Scientist: The target is the head-tail connector protein from Endozoicomonas.

Target sequence: MTDLLDLTLVKQHIRSDRDDEDDYLKVLAGASIETFQDFTNRTLVDGDTLPEDLVDDEVPMNLTIQQGLLLLIGHWYENREMTTERPLTEIPTATHALWSPYKWYHLGDVEEKTHDASR

Starting minibinder sequence: SPKYSRREMYIMRQAASVAIPTLALRLLGKLSEEDIEKLGNQMGDARSHNEMVAVLEKFVDLLGEESLKKQFAEVKKANDIYQNALEANAQ

Computed backbone of the complex, before any changes:
Amino acid sequence: MTDLLDLTLVKQHIRSDRDDEDDYLKVLAGASIETFQDFTNRTLVDGDTLPEDLVDDEVPMNLTIQQGLLLLIGHWYENREMTTERPLTEIPTATHALWSPYKWYHLGDVEEKTHDASR
Amino acid sequence: SPKYSRREMYIMRQAASVAIPTLALRLLGKLSEEDIEKLGNQMGDARSHNEMVAVLEKFVDLLGEESLKKQFAEVKKANDIYQNALEANAQ
Repeated sequence: MTDLLDLTLVKQHIRSDRDDEDDYLKVLAGASIETFQDFTNRTLVDGDTLPEDLVDDEVPMNLTIQQGLLLLIGHWYENREMTTERPLTEIPTATHALWSPYKWYHLGDVEEKTHDASR
Repeated sequence: SPKYSRREMYIMRQAASVAIPTLALRLLGKLSEEDIEKLGNQMGDARSHNEMVAVLEKFVDLLGEESLKKQFAEVKKANDIYQNALEANAQ
């Protein structure tokens, strides 16, 4: 489990007071962070990282990113048995609204590869 | 030399980058399921902060609430400050 997302917050979000799912929730937390990074083409770093210490693709954790992670984890947790007609796919549409502002395409005045220029 | 330092640019960028999804989160709590899908799809299709601000304006106008209009004005101001600073540094 990465230090970027507090497991206590995850448990509060899904309303779990169990301790026997911690390893599973850590996997979901790590997967949610990977999903954010893939969606935005950014690297998520500790929220206390100073601006002068950031490289170009890094973005500090903040509350709106965290809310998107929690929504995604909650979605996966509620559908962990895959019992719905809807596959466990991508990012919920509501999460697109929260994460899209972080997409890496404002720094490329040159024709750099961004997530919208697929390979 | 640039008009604004890296730290000044970071502060302005962070203000805009946080203001946009903060308003989007409020809209998600007020919109119908159909309009949530439209908001998310249009935000995902946007290619710039300017386009995202335009998307937010449409849904703020749809709901018509004064507190949302006031927050949108703050979001637009934060984005305009950042965009103007980018232009000033680009010379």

Colleague: All structures and outcomes here are computed predictions, untested by experiment.

Scientist: The first mutant changes the binder's P to Y at position 21 and S to L at 48. P21, in helix 1, rests against target T64, L98, P101 and Y102, while loop residue S48 grazes target Y105. What happens?

Colleague: Predicted binding is far weaker, with no reliable placement of the binder. Tyrosine may be too big for proline's space, though either replacement could be responsible.

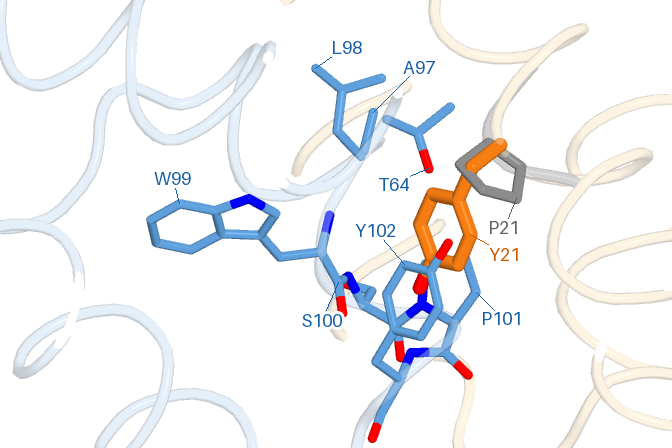
P21Y overlaid on the reference pose near target T64, L98, P101 and Y102, with the old side chain gray, the new one orange and target residues blue. Each close-up shows one of several predicted models, with close polar atoms joined by dashes; only those that persist from model to model count as bonds in the text.

Scientist: With the start still our reference, what about L to P at 28 and M to F at 52? L28 contacts target A94 and L98; M52, in helix 3, contacts target S100 and P101.

Colleague: The calculation strongly disfavors them and leaves the pose uncertain. Proline could distort helix 1, and a rigid phenylalanine may fit less easily than methionine.

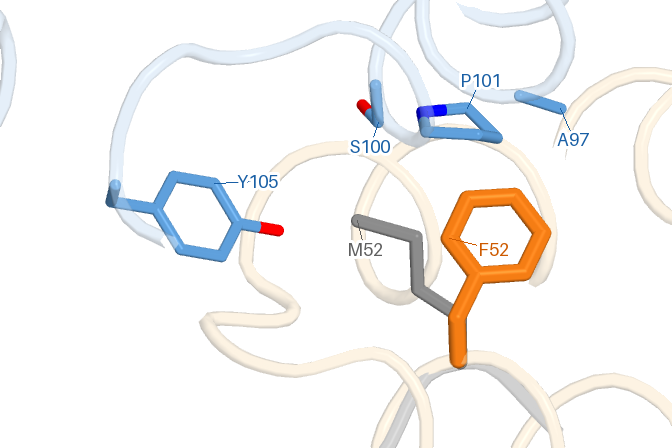
M52F overlaid on the reference pose near target S100 and P101.

Scientist: And G to S at 40, with A to P at 46? G40, in helix 2, skims target T93, H96 and A97. A46 has no lasting contact.

Colleague: Predicted binding falls sharply, and no dependable pose emerges. Serine might crowd the interface, or proline might reshape the binder's loop.

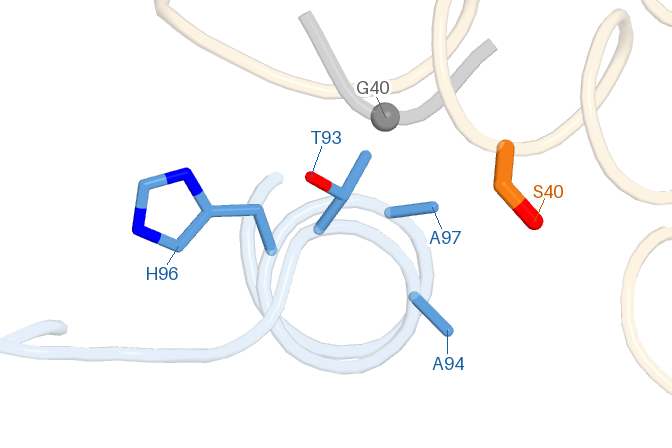
G40S near target T93, H96 and A97.

Scientist: Next is I to K at 36 and E to R at 37, in helix 2. I36 touches target A94, and E37 hydrogen-bonds to target T93.

Colleague: This mutant is heavily disfavored, with no clear binding mode. Putting a charge where isoleucine covers a nonpolar surface may be costly, as may losing the hydrogen bond.

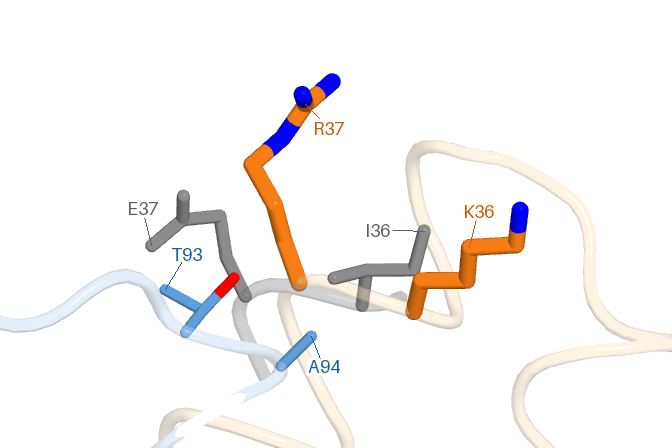
I36K and E37R beside target T93 and A94.

Scientist: How about A to L at 16 and R to K at 47? A16 makes no regular contact, while R47 forms a salt bridge with target D116.

Colleague: Predicted binding is essentially unchanged, so the reference stays. Neither new residue holds a contact, and binder S17 gains a hydrogen bond to the backbone of target P101. The salt bridge appears dispensable.

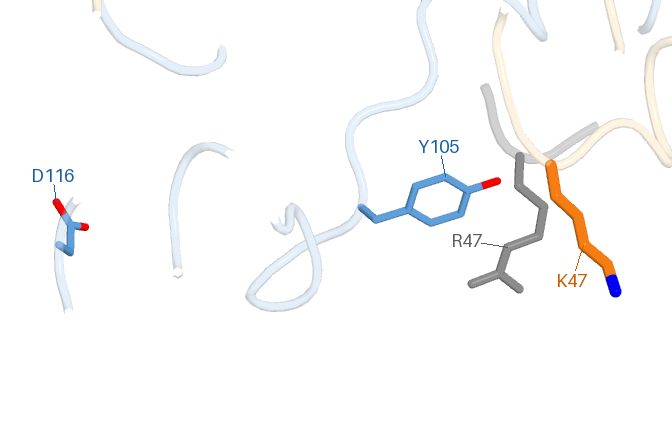
R47K near target Y105 and D116.

Scientist: Suppose we change G to H at 40, R to M at 47 and H to F at 49? Besides the G40 and R47 contacts, H49 hydrogen-bonds to the backbone of target P101.

Colleague: The calculation strongly disfavors the trio and cannot settle on a pose. Phenylalanine's side chain cannot make that bond, and histidine may overfill glycine's space. Both seem likelier causes than losing the salt bridge.

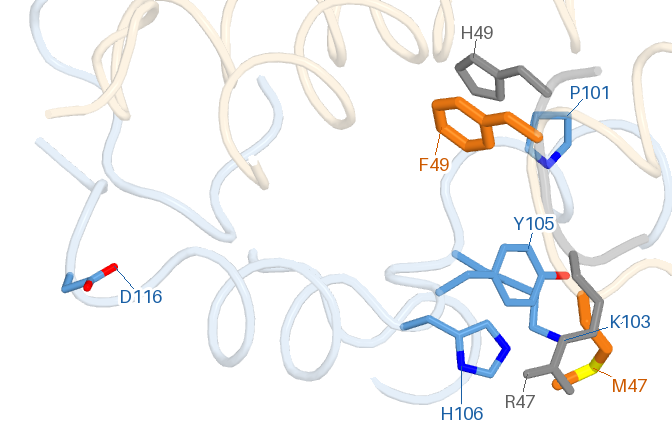
R47M and H49F near target P101, Y105 and D116.

Scientist: What about S to M at 17 and K to A at 70? S17, in helix 1, lightly touches target P101 and Y102. K70, in helix 4, has no steady contact.

Colleague: Predicted binding is stronger, and this becomes the reference. M17 lies against target Y102, plausibly burying more nonpolar surface. A70 makes no contact but could help the helix, so the credit is unresolved.

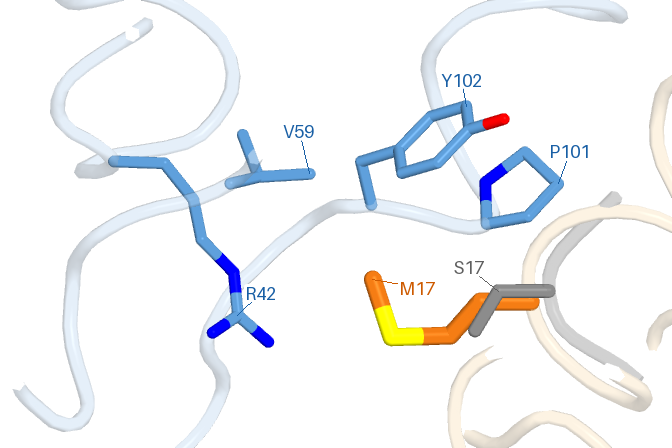
S17M near target R42, P101 and Y102.

Scientist: Now P to A at 21 and R to E at 26? P21 sits against target T64, L98, P101 and Y102; R26 has no stable partner there.

Colleague: The calculation favors this pair, and both are carried forward. A21 keeps those contacts except L98, while E26 makes none. Binder M17 adds target R42 and P101, and binder Y10 adds target D56. Alanine may regularize helix 1 while staying small, though the charge reversal could contribute.

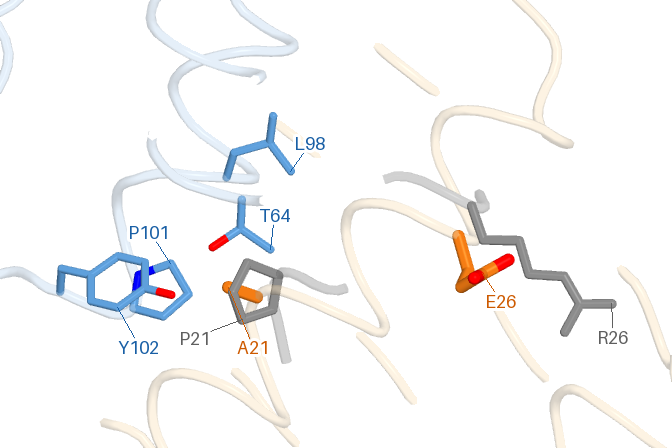
P21A and R26E, with target T64, L98, P101 and Y102.

Scientist: Take E to K at 37 and L to M at 86. E37 has its hydrogen bond to target T93, and L86, in helix 4, lacks a consistent contact.

Colleague: The calculation shows no real preference, so neither is kept. K37 still touches T93 without the bond, and M86 reaches target V110. Tolerance of a positive charge at 37 casts more suspicion on the earlier lysine at 36.

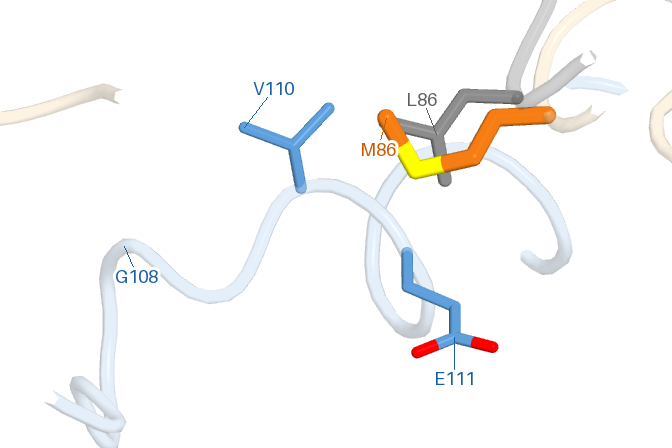
L86M near target V110 and E111.

Scientist: And M to A at 17 with G to S at 40? M17 touches target R42, P101 and Y102, while G40 skims the stretch around target T93.

Colleague: Predicted binding holds about level, and the reference stands. A17 retains P101 and Y102, and S40 meets T93. Methionine's length seems unnecessary. Serine is tolerated here, which suggests proline at 46 was the earlier problem.

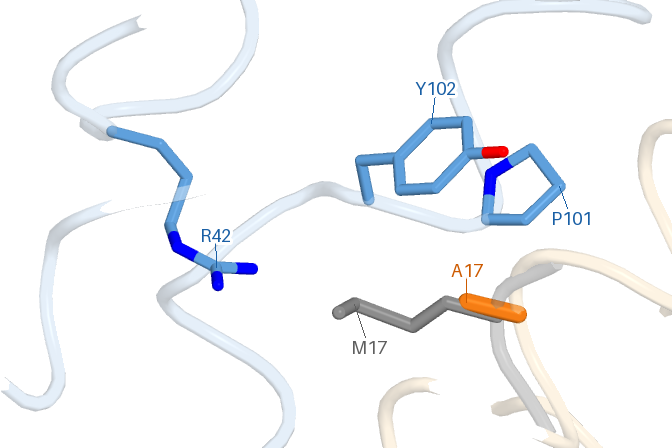
M17A near target R42, P101 and Y102.

Scientist: What of L to Y at 28 and G to L at 40? L28 lies on target A94 and L98, with G40 just reaching target T93, H96 and A97.

Colleague: Predicted binding is much weaker, and the pose becomes unreliable. Both replacements add bulk against the same target helix, and either might push the binder away.

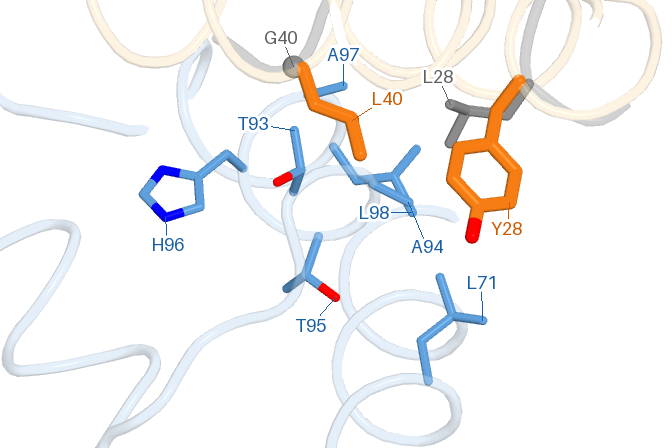
L28Y and G40L overlaid on the reference pose near target T93, A94, A97 and L98.

Scientist: Consider V to E at 18, N to Q at 41 and G to K at 44. V18 brushes target N62 and Y102, N41 brushes target T93, and G44 makes a backbone hydrogen bond to target K103.

Colleague: Predicted binding hardly moves, so we keep the reference. E18 and Q41 remain peripheral. K44 adds contact with target H96 and preserves the bond, which needs no particular side chain.

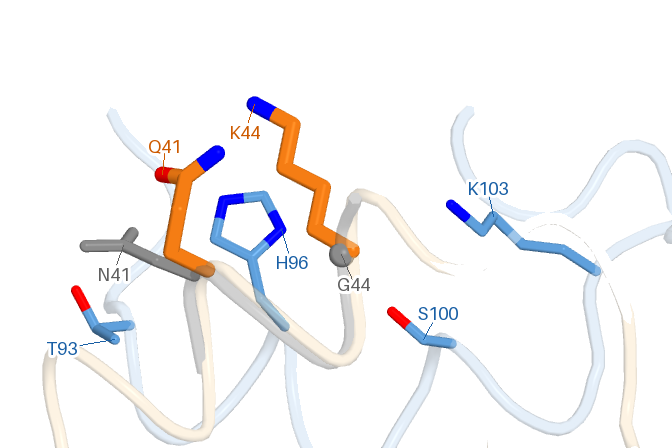
G44K and N41Q near target T93, H96 and K103.

Scientist: Then Y to L at 10, L to G at 25 and L to Y at 28? Y10 touches target L54 and D56 and hydrogen-bonds to the backbone of target E58. L25 meets target T64, Q67 and L98, and L28 meets target A94 and L98.

Colleague: They are strongly disfavored, with no trustworthy pose. Losing tyrosine's hydroxyl, leaving a gap at 25 or crowding 28 could each explain it.

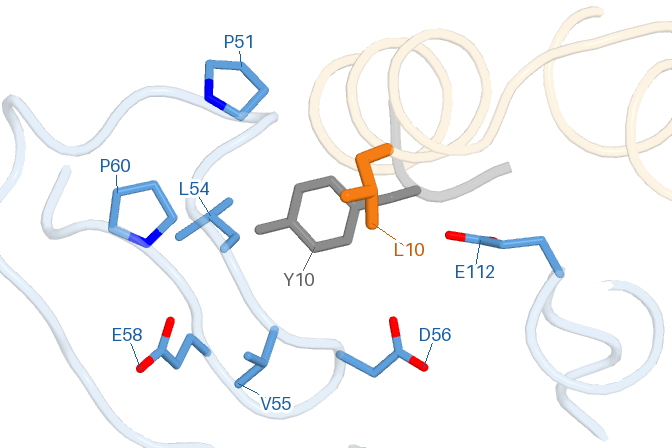
Y10L near target L54, D56 and E58.

Scientist: How do R to Q at 13, V to Y at 18 and A to L at 21 fare? R13 hydrogen-bonds to the backbone of target D56, close to the like-charged target R42. V18 grazes target N62 and Y102, and A21 contacts target T64, P101 and Y102.

Colleague: Predicted binding drops steeply, and the binder's placement is uncertain. Any relief of charge repulsion is apparently outweighed. Leucine, like tyrosine earlier, may be too large for 21, although it isn't isolated.

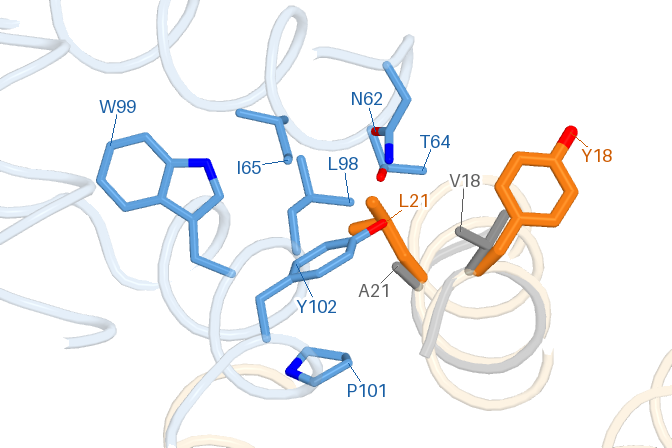
A21L and V18Y overlaid on the reference pose near target N62, T64, P101 and Y102.

Scientist: And L to K at 25 with G to P at 44? L25 contacts target T64, Q67 and L98, and G44 has its backbone bond to target K103.

Colleague: The calculation disfavors this by a wide margin. Yet K25 keeps those neighbors, and P44 keeps the bond and touches target H96. Binder I36 loses target A94. Contacts explain little here; a partly buried charge or a strained helix 2 might be the cause.

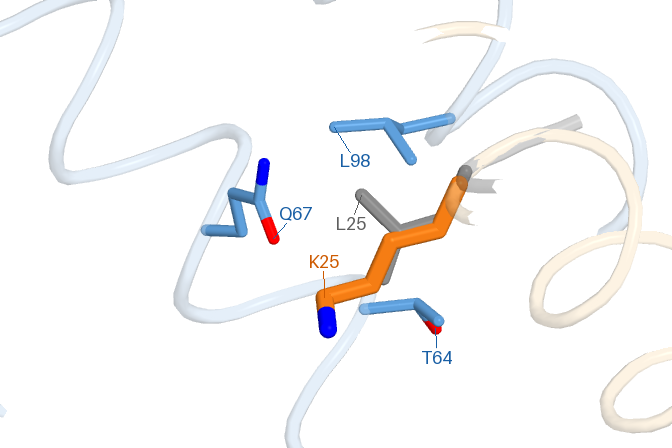
L25K beside target T64, Q67 and L98.

Scientist: What about M to I at 12, M to S at 17 and N to L at 50? Only M17 steadily touches the target, at R42, P101 and Y102.

Colleague: This mutant is favored and becomes the reference. S17 touches P101 and Y102 and hydrogen-bonds to the P101 backbone, while binder M52 regains target Y105. I12 and L50 make no contacts. The bond may help, but the start also had serine, so indirect effects of the other replacements are plausible.

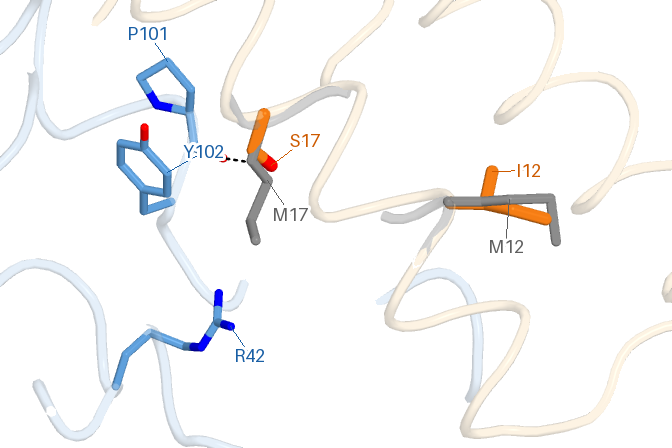
M17S and M12I, with target R42, P101 and Y102.

Scientist: Next, R to Y at 7 and L to I at 25? R7 touches target E52 and hydrogen-bonds to the backbone of target P51. L25 still meets target T64, Q67 and L98.

Colleague: Predicted binding is weaker, so both are dropped. Y7 touches P51 without the bond, and I25 keeps leucine's neighbors. Binder A21 and M43 lose target P101, and binder Y10 loses its bond to target E58, suggesting that either replacement shifts the fit.

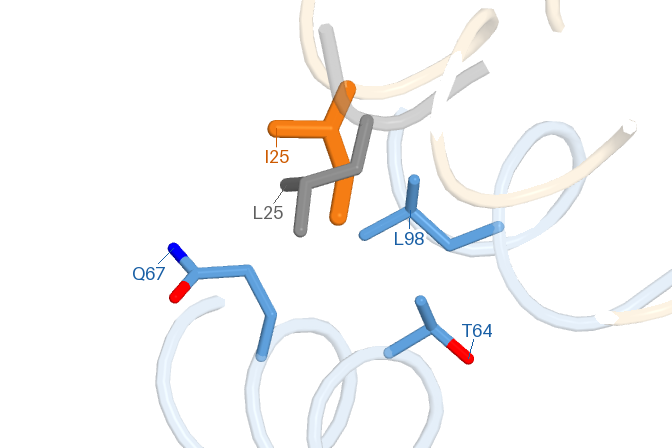
L25I beside target T64, Q67 and L98.

Scientist: And L to Y at 86 with Q to L at 91? L86 now rests on target V110, and the terminal Q91 has no steady contact.

Colleague: The calculation is indifferent, and the reference remains. Y86 only grazes target D109, and L91 stays free, so this end probably contributes little.

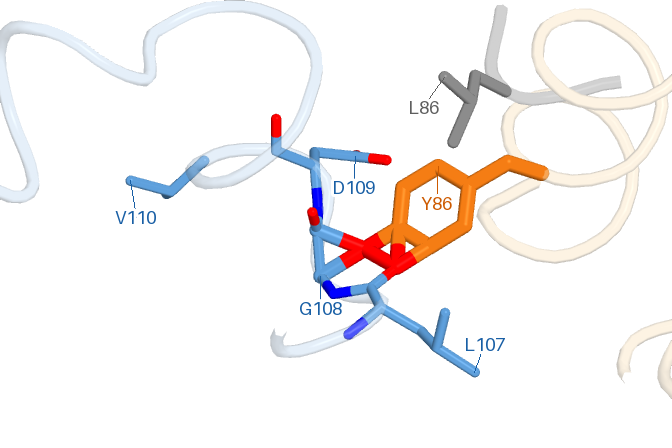
L86Y near target D109 and V110.

Scientist: What about T to A at 22 and L to H at 28? T22 just reaches target T64, and L28 covers target A94 and L98.

Colleague: Predicted binding is far weaker. A22 remains marginal, while H28 loses L98 and only brushes target L71 and A94. A polar ring probably suits this nonpolar patch poorly, though two residues changed.

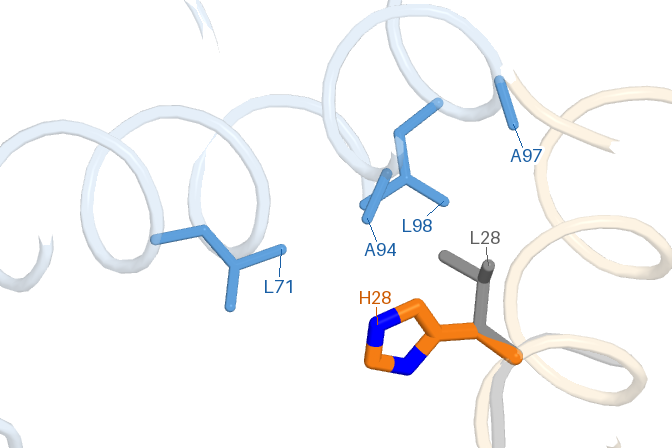
L28H near target L71, A94 and L98.

Scientist: Which design is best overall?

Colleague: The current reference, with a confidently modelled interface and far stronger predicted binding than the start. It carries M to I at 12, P to A at 21, R to E at 26, N to L at 50 and K to A at 70.

Final sequence: SPKYSRREMYIIRQAASVAIATLALELLGKLSEEDIEKLGNQMGDARSHLEMVAVLEKFVDLLGEESLKAQFAEVKKANDIYQNALEANAQ

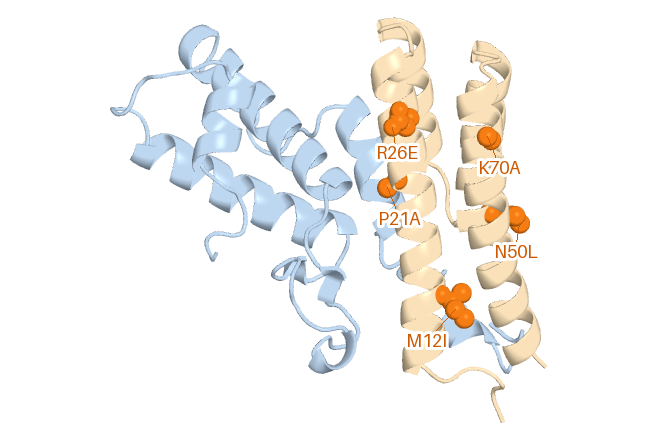
The final complex, with the target pale blue, the binder pale orange and side chains differing from the start as orange spheres.

Scientist: So what does this target want from a binder?

Colleague: The predictions favor nonpolar coverage of target A94, A97, L98 and P101, supplied by binder I20, A24, L25, L28, I36, L39, M43 and M52. They favor leucine at 25 and 28, alanine at 21, and glycine or serine at 40. Around that core, binder S17, H49, Y10, R7 and R13 hydrogen-bond to the target's backbone, and binder G44 bonds to target K103. Positions 17, 37, 47 and 86 accept some variation. Since replacements always come in groups, the warnings are inferences: avoid bulk at 21 and 40, rings at 28, charge at 25 and 36, and new prolines in or beside the binding helices.